# Substitutions in a nanobody against a YlxR domain

The target is a YlxR domain-containing protein from Mycoplasmatota. The site combines a short helix and its neighbouring strands, a loop bearing charged residues, and a helix near the C-terminus.

Target sequence: MNEKNKIPYTRKCIITNEIVNHELLIRFDYNKSKNEVNLDLDRTLKGRGCYMLLNVENWTKAKKTKALNRAFRTNVSKETYDKIDKIIQEVLNEQEKYKN

Starting nanobody: QVQLQESGGGLVQAGGSLRLTCALSERISSISALGWFRQPPGKEREFVASLRRRDGRTHYTDSVKGRFTISRDNAENTLYLQMNSLKTEDTAVYYCAAGLFATATIVEAYIYWGQGTQVTVSS

Structure prediction before any mutation:
Amino acid sequence: MNEKNKIPYTRKCIITNEIVNHELLIRFDYNKSKNEVNLDLDRTLKGRGCYMLLNVENWTKAKKTKALNRAFRTNVSKETYDKIDKIIQEVLNEQEKYKN
Amino acid sequence: QVQLQESGGGLVQAGGSLRLTCALSERISSISALGWFRQPPGKEREFVASLRRRDGRTHYTDSVKGRFTISRDNAENTLYLQMNSLKTEDTAVYYCAAGLFATATIVEAYIYWGQGTQVTVSS
């Protein structure tokens, strides 16, 4: 009997290429059957994931270079980026508040 | 400002039970994870249990599985840790914590912390 578990999963940040514990990364989800990309803050979505260390620099670069398009090999609309951006800005603003 | 305050710590004999309570000063819709950590004497803060806010999915470190239960009360904005069958190695300062996006097990992913409550388990 070998119930192997407890090995933390690592993932690559799509911007910096750093390989870190996936729990330090924000997750984006691609639902192939609906052709939808969503931000997955709660880790409840079941599609293919890609991951990023969340800070202002990385998200700015992700938008500029269309990093989600490359990671999911699909066209991700401006509307989708804008929707995700609104949520990410709220998270970044909240993170800044706790530093004080 | 989000503030977390633990209570319910104290001295208990091995085999006993304690219930820790964590009050959050306000509801924050952006919190995705709630957790309990502990710092044993002379050691680093370590993961105990977490609860994913959206659906209540829980995780526990192996040494507490079956003995500890994390839960919350939505009406009271309160997180609990029920600790049963306590052992001397459970002696630690216990902290509640909250994070803005889903995390399960690592200290670095939590950004709001309480001041801690001491739990001492005597043999």
């Amino acid at each position: 009997m070998n119930e192997k578990n407890k090995i933390p999963y690592t993932r690559k940040c799509i911007i910096t290429n750093e390989i870190v514990n996936h729990e330090l990364l924000i997750r984006f989800d691609y639902n192939k059957s609906k052709n939808e990309v969503n931000l997955d803050l709660d880790r409840t979505l079941k599609g293919r994931g890609c991951y990023m260390l969340l800070n202002v620099e990385n998200w700015t670069k992700a938008k500029k270079t269309k990093a989600l398009n490359r990671a999911f090999r699909t066209n991700v609309s401006k509307e989708t980026y804008d929707k995700i951006d609104k949520i990410i800005q709220e998270v970044l603003n909240e993170q800044e508040k706790y530093k004080n | 400002q989000v503030q977390l305050q633990e209570s319910g710590g104290g001295l208990v004999q091995a085999g006993g039970s304690l219930r820790l309570t964590c009050a959050l000063s306000e509801r924050i819709s952006s919190i995705s994870a709630l957790g309990w950590f502990r710092q044993p004497p002379g050691k680093e803060r370590e993961f105990v249990a977490s609860l994913r806010r959206r659906d209540g999915r829980t995780h526990y470190t192996d040494s507490v599985k079956g003995r500890f239960t994390i839960s919350r009360d939505n009406a009271e904005n309160t997180l609990y840790l029920q600790m049963n069958s306590l052992k001397t190695e459970d002696t630690a300062v216990y902290y509640c914590a909250a994070g803005l996006f889903a995390t399960a097990t690592i200290v670095e992913a939590y950004i709001y912390w309480g001041q801690g409550t001491q739990v001492t388990v005597s043999s």

Numbering is sequential along each chain, rather than following an antibody scheme. All structures and outcomes here are computed predictions, untested by experiment.

Initially, the nanobody's CDR1 and CDR2 loops meet the target loop around D42. CDR3 spans the site, touching target E23, L41 and the helix from V91 to Y98. Each round alters the template, meaning the best design so far, and is compared with it.

## Round 1: S30D, R54K, T105L, I106T

This set is predicted to be very harmful. In the template, S30 (CDR1) has no steady contact, R54 (CDR2) forms a salt bridge with target D42, and T105 and I106 (CDR3) hold target E23. Leucine lacks the hydroxyl that threonine offers E23, but the variant cannot be placed reliably, so the cause remains open. The starting design stays.

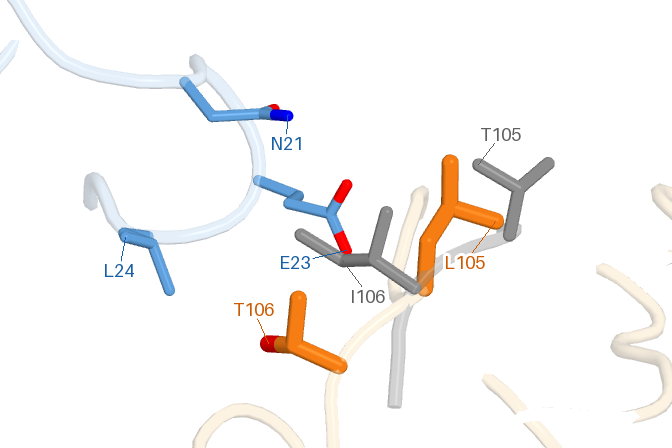
I106T and T105L near target N21, E23 and L24, with old side chains gray, new ones orange and target residues blue. Here and below, any dashes link polar atoms that lie close in one sampled model; only those that persist from model to model count as bonds in the text.

## Round 2: S32R, Y112N

The pair is predicted to be helpful and becomes the template. In CDR1, S32 hydrogen-bonds to target D42; the longer, positive arginine forms a salt bridge there and reaches target L41. In CDR3, N112 keeps tyrosine's contact with target Y98 but loses its hydrogen bond to target E94, which binder S30 now engages. Charge pairing plausibly explains the gain, though neither substitution is isolated.

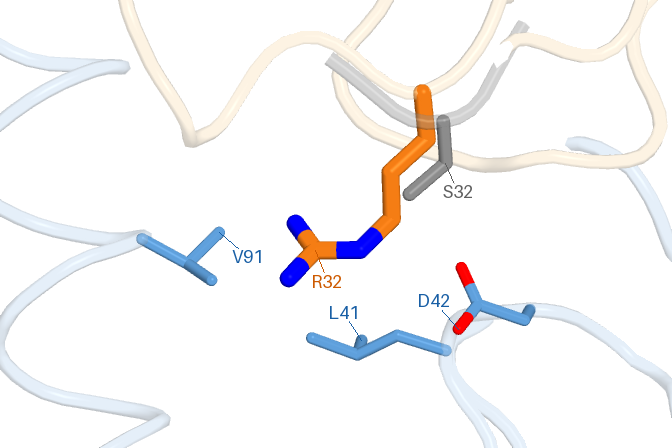
S32R beside target L41, D42 and V91.

## Round 3: F101W

A single CDR3 substitution is predicted to be very helpful, and it is carried forward. Phenylalanine rests against target I26. Tryptophan keeps that contact, adds target L24, L25, L41 and V91, and hydrogen-bonds to the backbone of E23 and L25. Its larger ring probably fills this hydrophobic patch better, while its NH supplies a donor that phenylalanine lacks. Nearby, binder T103 and A104 gain hydrogen bonds to target E23.

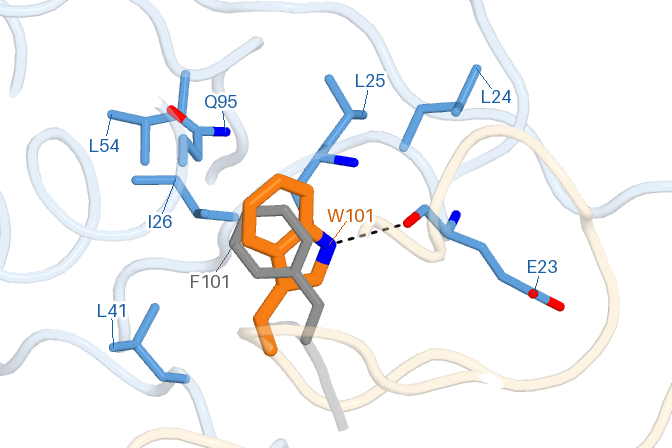
F101W among target E23, L24, L25, I26 and L41.

## Round 4: R32K, A102D

These substitutions are predicted to be very harmful and are dropped. K32 keeps the salt bridge to target D42 but loses L41. In CDR3, D102 preserves alanine's backbone hydrogen bond to target L41, yet brings negative charge beside D42. Binder R52 loses its bond to the target R43 backbone, and R54 its salt bridge, suggesting a disturbed grip on this loop.

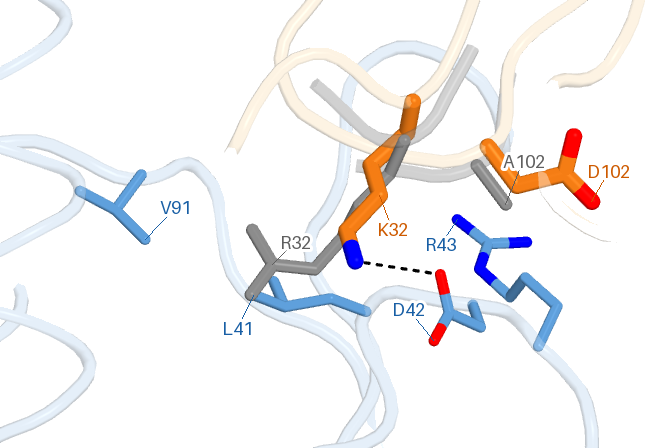
A102D and R32K beside target L41, D42 and R43.

## Round 5: S30D, R52F, L100I, E108D

Together, these are predicted to be very harmful, so the template stands. D30 puts like charge near target E94, and F52 (CDR2) cannot replace arginine's hydrogen bond to the target R43 backbone. In CDR3, I100 keeps target V91 and E94 but loses Q95, while position 108 only grazes target L24 either way. Several of these changes could contribute.

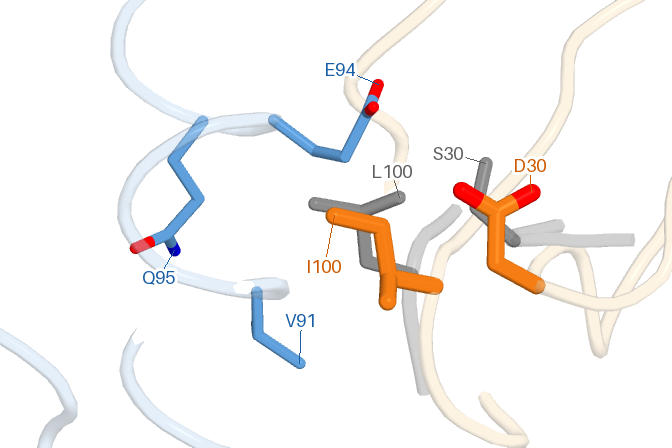
L100I and S30D near target V91, E94 and Q95.

## Round 6: A102V, I111T

This CDR3 pair is also predicted to be very harmful and is discarded. Valine adds branching where A102 lies against target D42 and R43, and threonine shrinks the hydrophobic side chain touching target Y98. No dependable complex emerges, so crowding and lost packing are only possibilities.

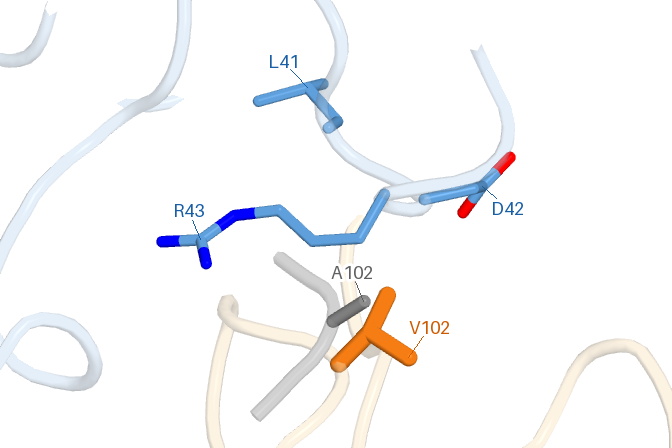
A102V beside target L41, D42 and R43.

## Round 7: L100I, A109V

Though conservative, these CDR3 substitutions are predicted to be very harmful and are not kept. V109 sits closer against target E23 and L24 than alanine does, but I100 loses target V91 and E94, retaining Q95. Binder W101 also loses its hydrogen bonds to the target backbone, suggesting that the new branched side chains unsettle its fit.

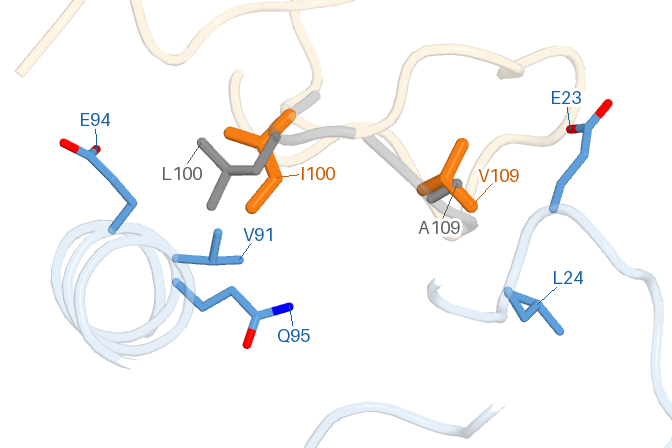
L100I and A109V with target E23, L24, V91, E94 and Q95.

## Round 8: R52E, R54Y, A102P, T105L

The combination is predicted to be very harmful, leaving the template unchanged. It removes the CDR2 arginines that engage target D42 and R43, the backbone NH at position 102 beside target L41, and the hydroxyl facing target E23. Any could matter; the modelled complex is too uncertain to say which.

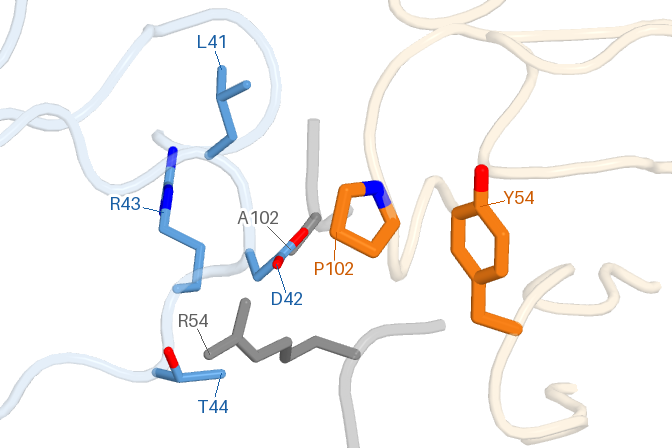
A102P and R54Y near target L41, D42, R43 and T44.

## Round 9: R54K, T103V, T105S, I106A

This set is predicted to be helpful and becomes the template. K54 still touches target D42 and T44, without the salt bridge. In CDR3, V103 trades a hydrogen bond to target E23 for packing. S105 and A106 keep their backbone bonds to E23, but lose the side-chain bond and the contacts with target N21 and L24, respectively. These losses do not explain the gain, although smaller side chains might let the loop settle better.

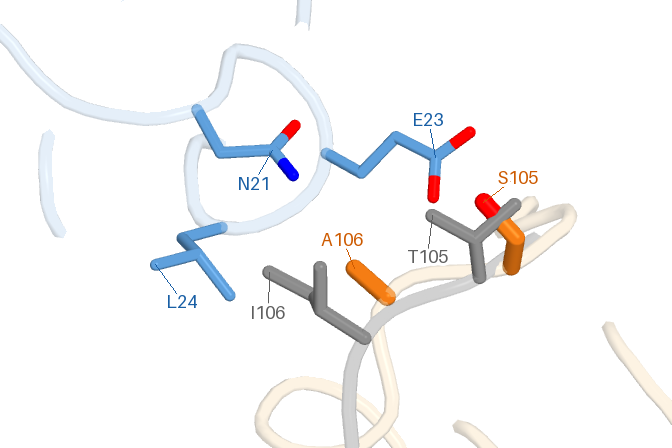
I106A and T105S near target N21, E23 and L24.

## Round 10: I28L

This CDR1 substitution is predicted to be harmless, with no real gain. Neither isomer touches the target steadily, which probably explains the tolerance. The template keeps I28.

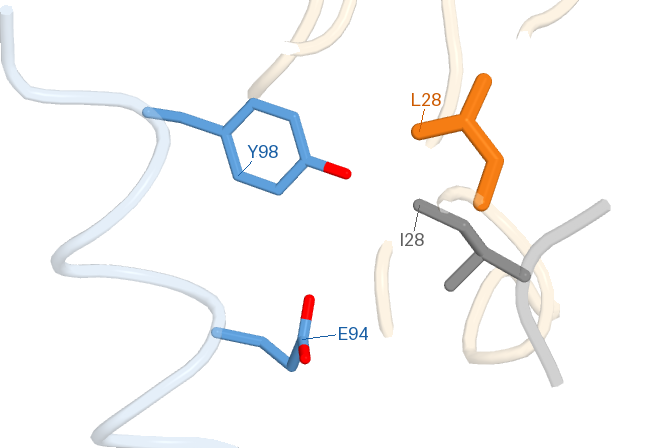
I28L with target E94 and Y98.

## Round 11: S30H

Histidine here is predicted to be neutral, so S30 stays. Serine already touches target E94, and histidine adds a hydrogen bond. Such a bond may gain little when water competes for both partners.

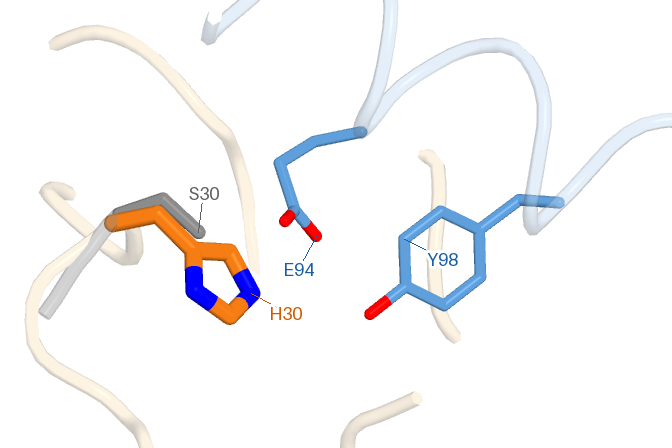
S30H near target E94 and Y98.

## Round 12: N112Y

Restoring tyrosine is predicted to be harmless but no better, and N112 remains. Both residues touch target Y98, and tyrosine regains its hydrogen bond to target E94. This indifference suggests that S32R drove the gain in round 2, although the template has since changed.

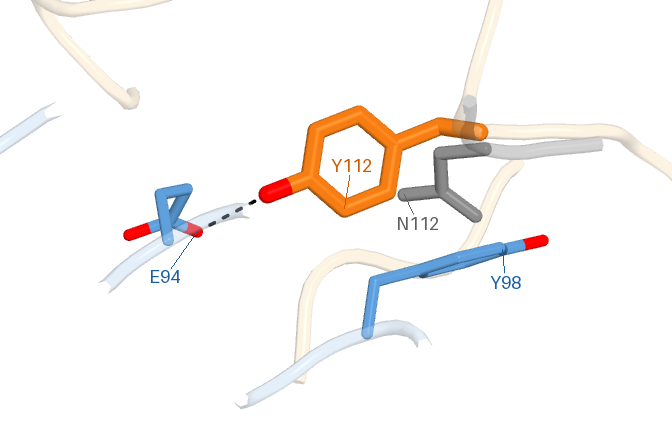
N112Y beside target E94 and Y98.

## Round 13: S30V, R32S

The two CDR1 substitutions are predicted to be very harmful and are rejected. V30 extends serine's contact with target E94 to E90 and V91. S32 loses target L41 and offers D42 a hydrogen bond in place of the salt bridge. Losing arginine is the likelier cause, given round 2, but valine is not tested alone.

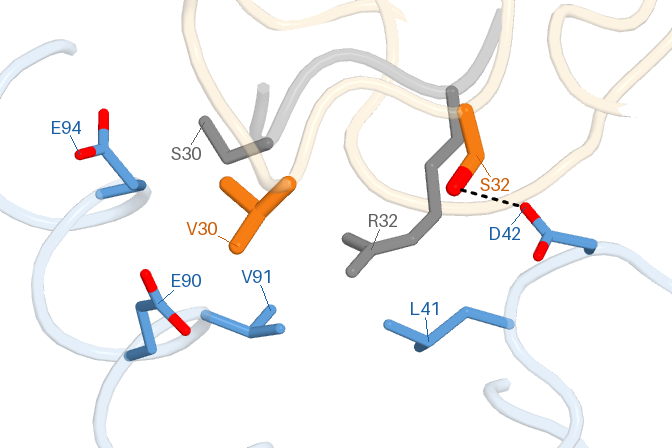
S30V and R32S near target L41, D42, E90, V91 and E94.

## Round 14: R32Y, L100G, I111T, N112F

This group is predicted to be very harmful and is set aside. Y32 touches target L41 and D42 but cannot form a salt bridge. G100 gives up leucine's contacts with target V91, E94 and Q95, and T111 loses target Y98, which F112 still touches. The nanobody shifts position, perhaps because several supports weaken together.

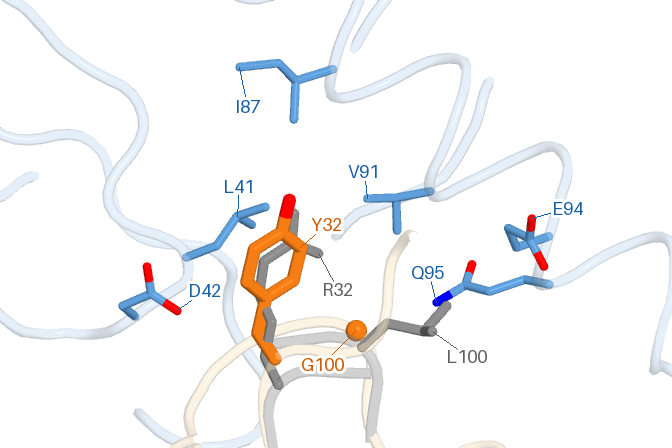
R32Y and L100G with target L41, D42, V91, E94 and Q95.

## Round 15: K54R, L100K, V103Y, S105Y

These substitutions are predicted to be very harmful, and the template holds. Arginine at 54, facing target D42, has been tolerated before. More suspect are the charge replacing leucine beside target V91 and the bulky rings beside target E23, but no trustworthy placement is available to confirm this.

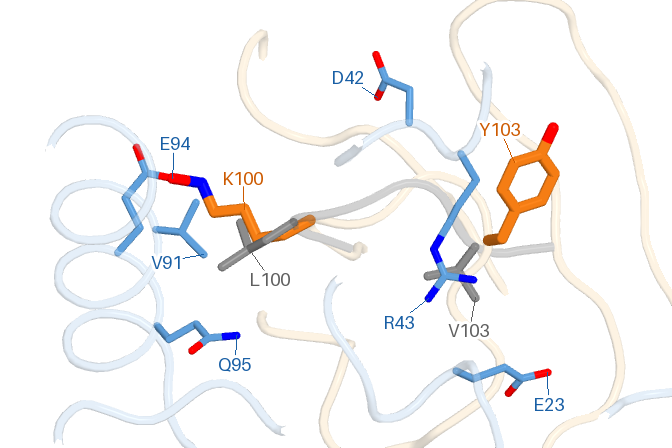
L100K and V103Y with target E23, D42, R43, V91, E94 and Q95.

## Round 16: V103H

This substitution is predicted to be harmful, so V103 stays. Both side chains lie against target E23, and the contacts do not explain the difference. Histidine may be too large for a position that accommodates threonine and valine.

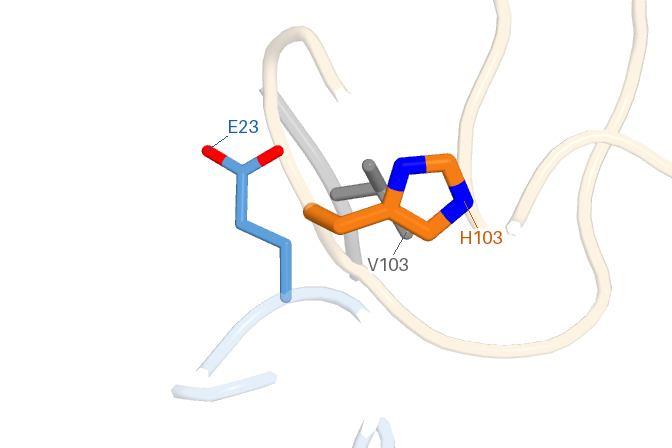
V103H beside target E23.

## What this target wants from a binder

The best design is the round 9 template, carrying S32R, R54K, F101W, T103V, T105S, I106A and Y112N. It is predicted to be far better than the start, with a confidently modelled interface.

Final nanobody: QVQLQESGGGLVQAGGSLRLTCALSERISSIRALGWFRQPPGKEREFVASLRRKDGRTHYTDSVKGRFTISRDNAENTLYLQMNSLKTEDTAVYYCAAGLWAVASAVEAYINWGQGTQVTVSS

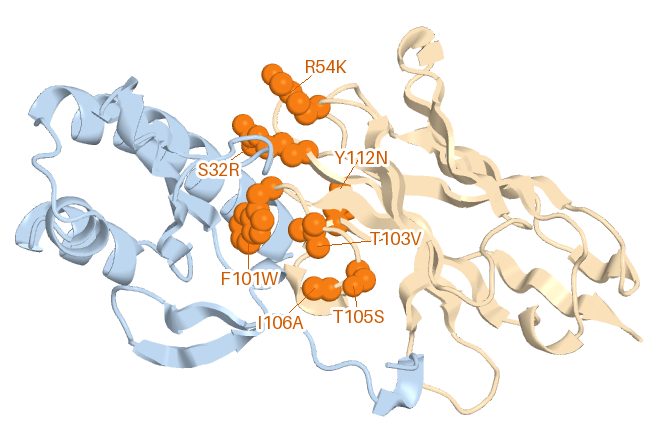
The final complex, with the target pale blue, the binder pale orange and side chains that differ from the start as orange spheres.

The predictions most clearly favor tryptophan at binder position 101, offering hydrophobic bulk to target I26 and L41 and hydrogen bonding to the nearby backbone. With less direct evidence, they favor arginine at 32 for target D42, R52 and a small A102 along the same loop's backbone, and L100 and I111 against the C-terminal helix. Compact residues at 103 to 106 suit target E23, which is held largely by binder backbone.

Binder positions 28, 30 and 112 tolerate some change, and extra hydrogen bonds to target E94 bring no predicted benefit. The predictions caution against acidic residues near target D42 or E94, replacing binder L100 or A102, and bulky rings at 103 or 105, though most of these warnings come from combined substitutions.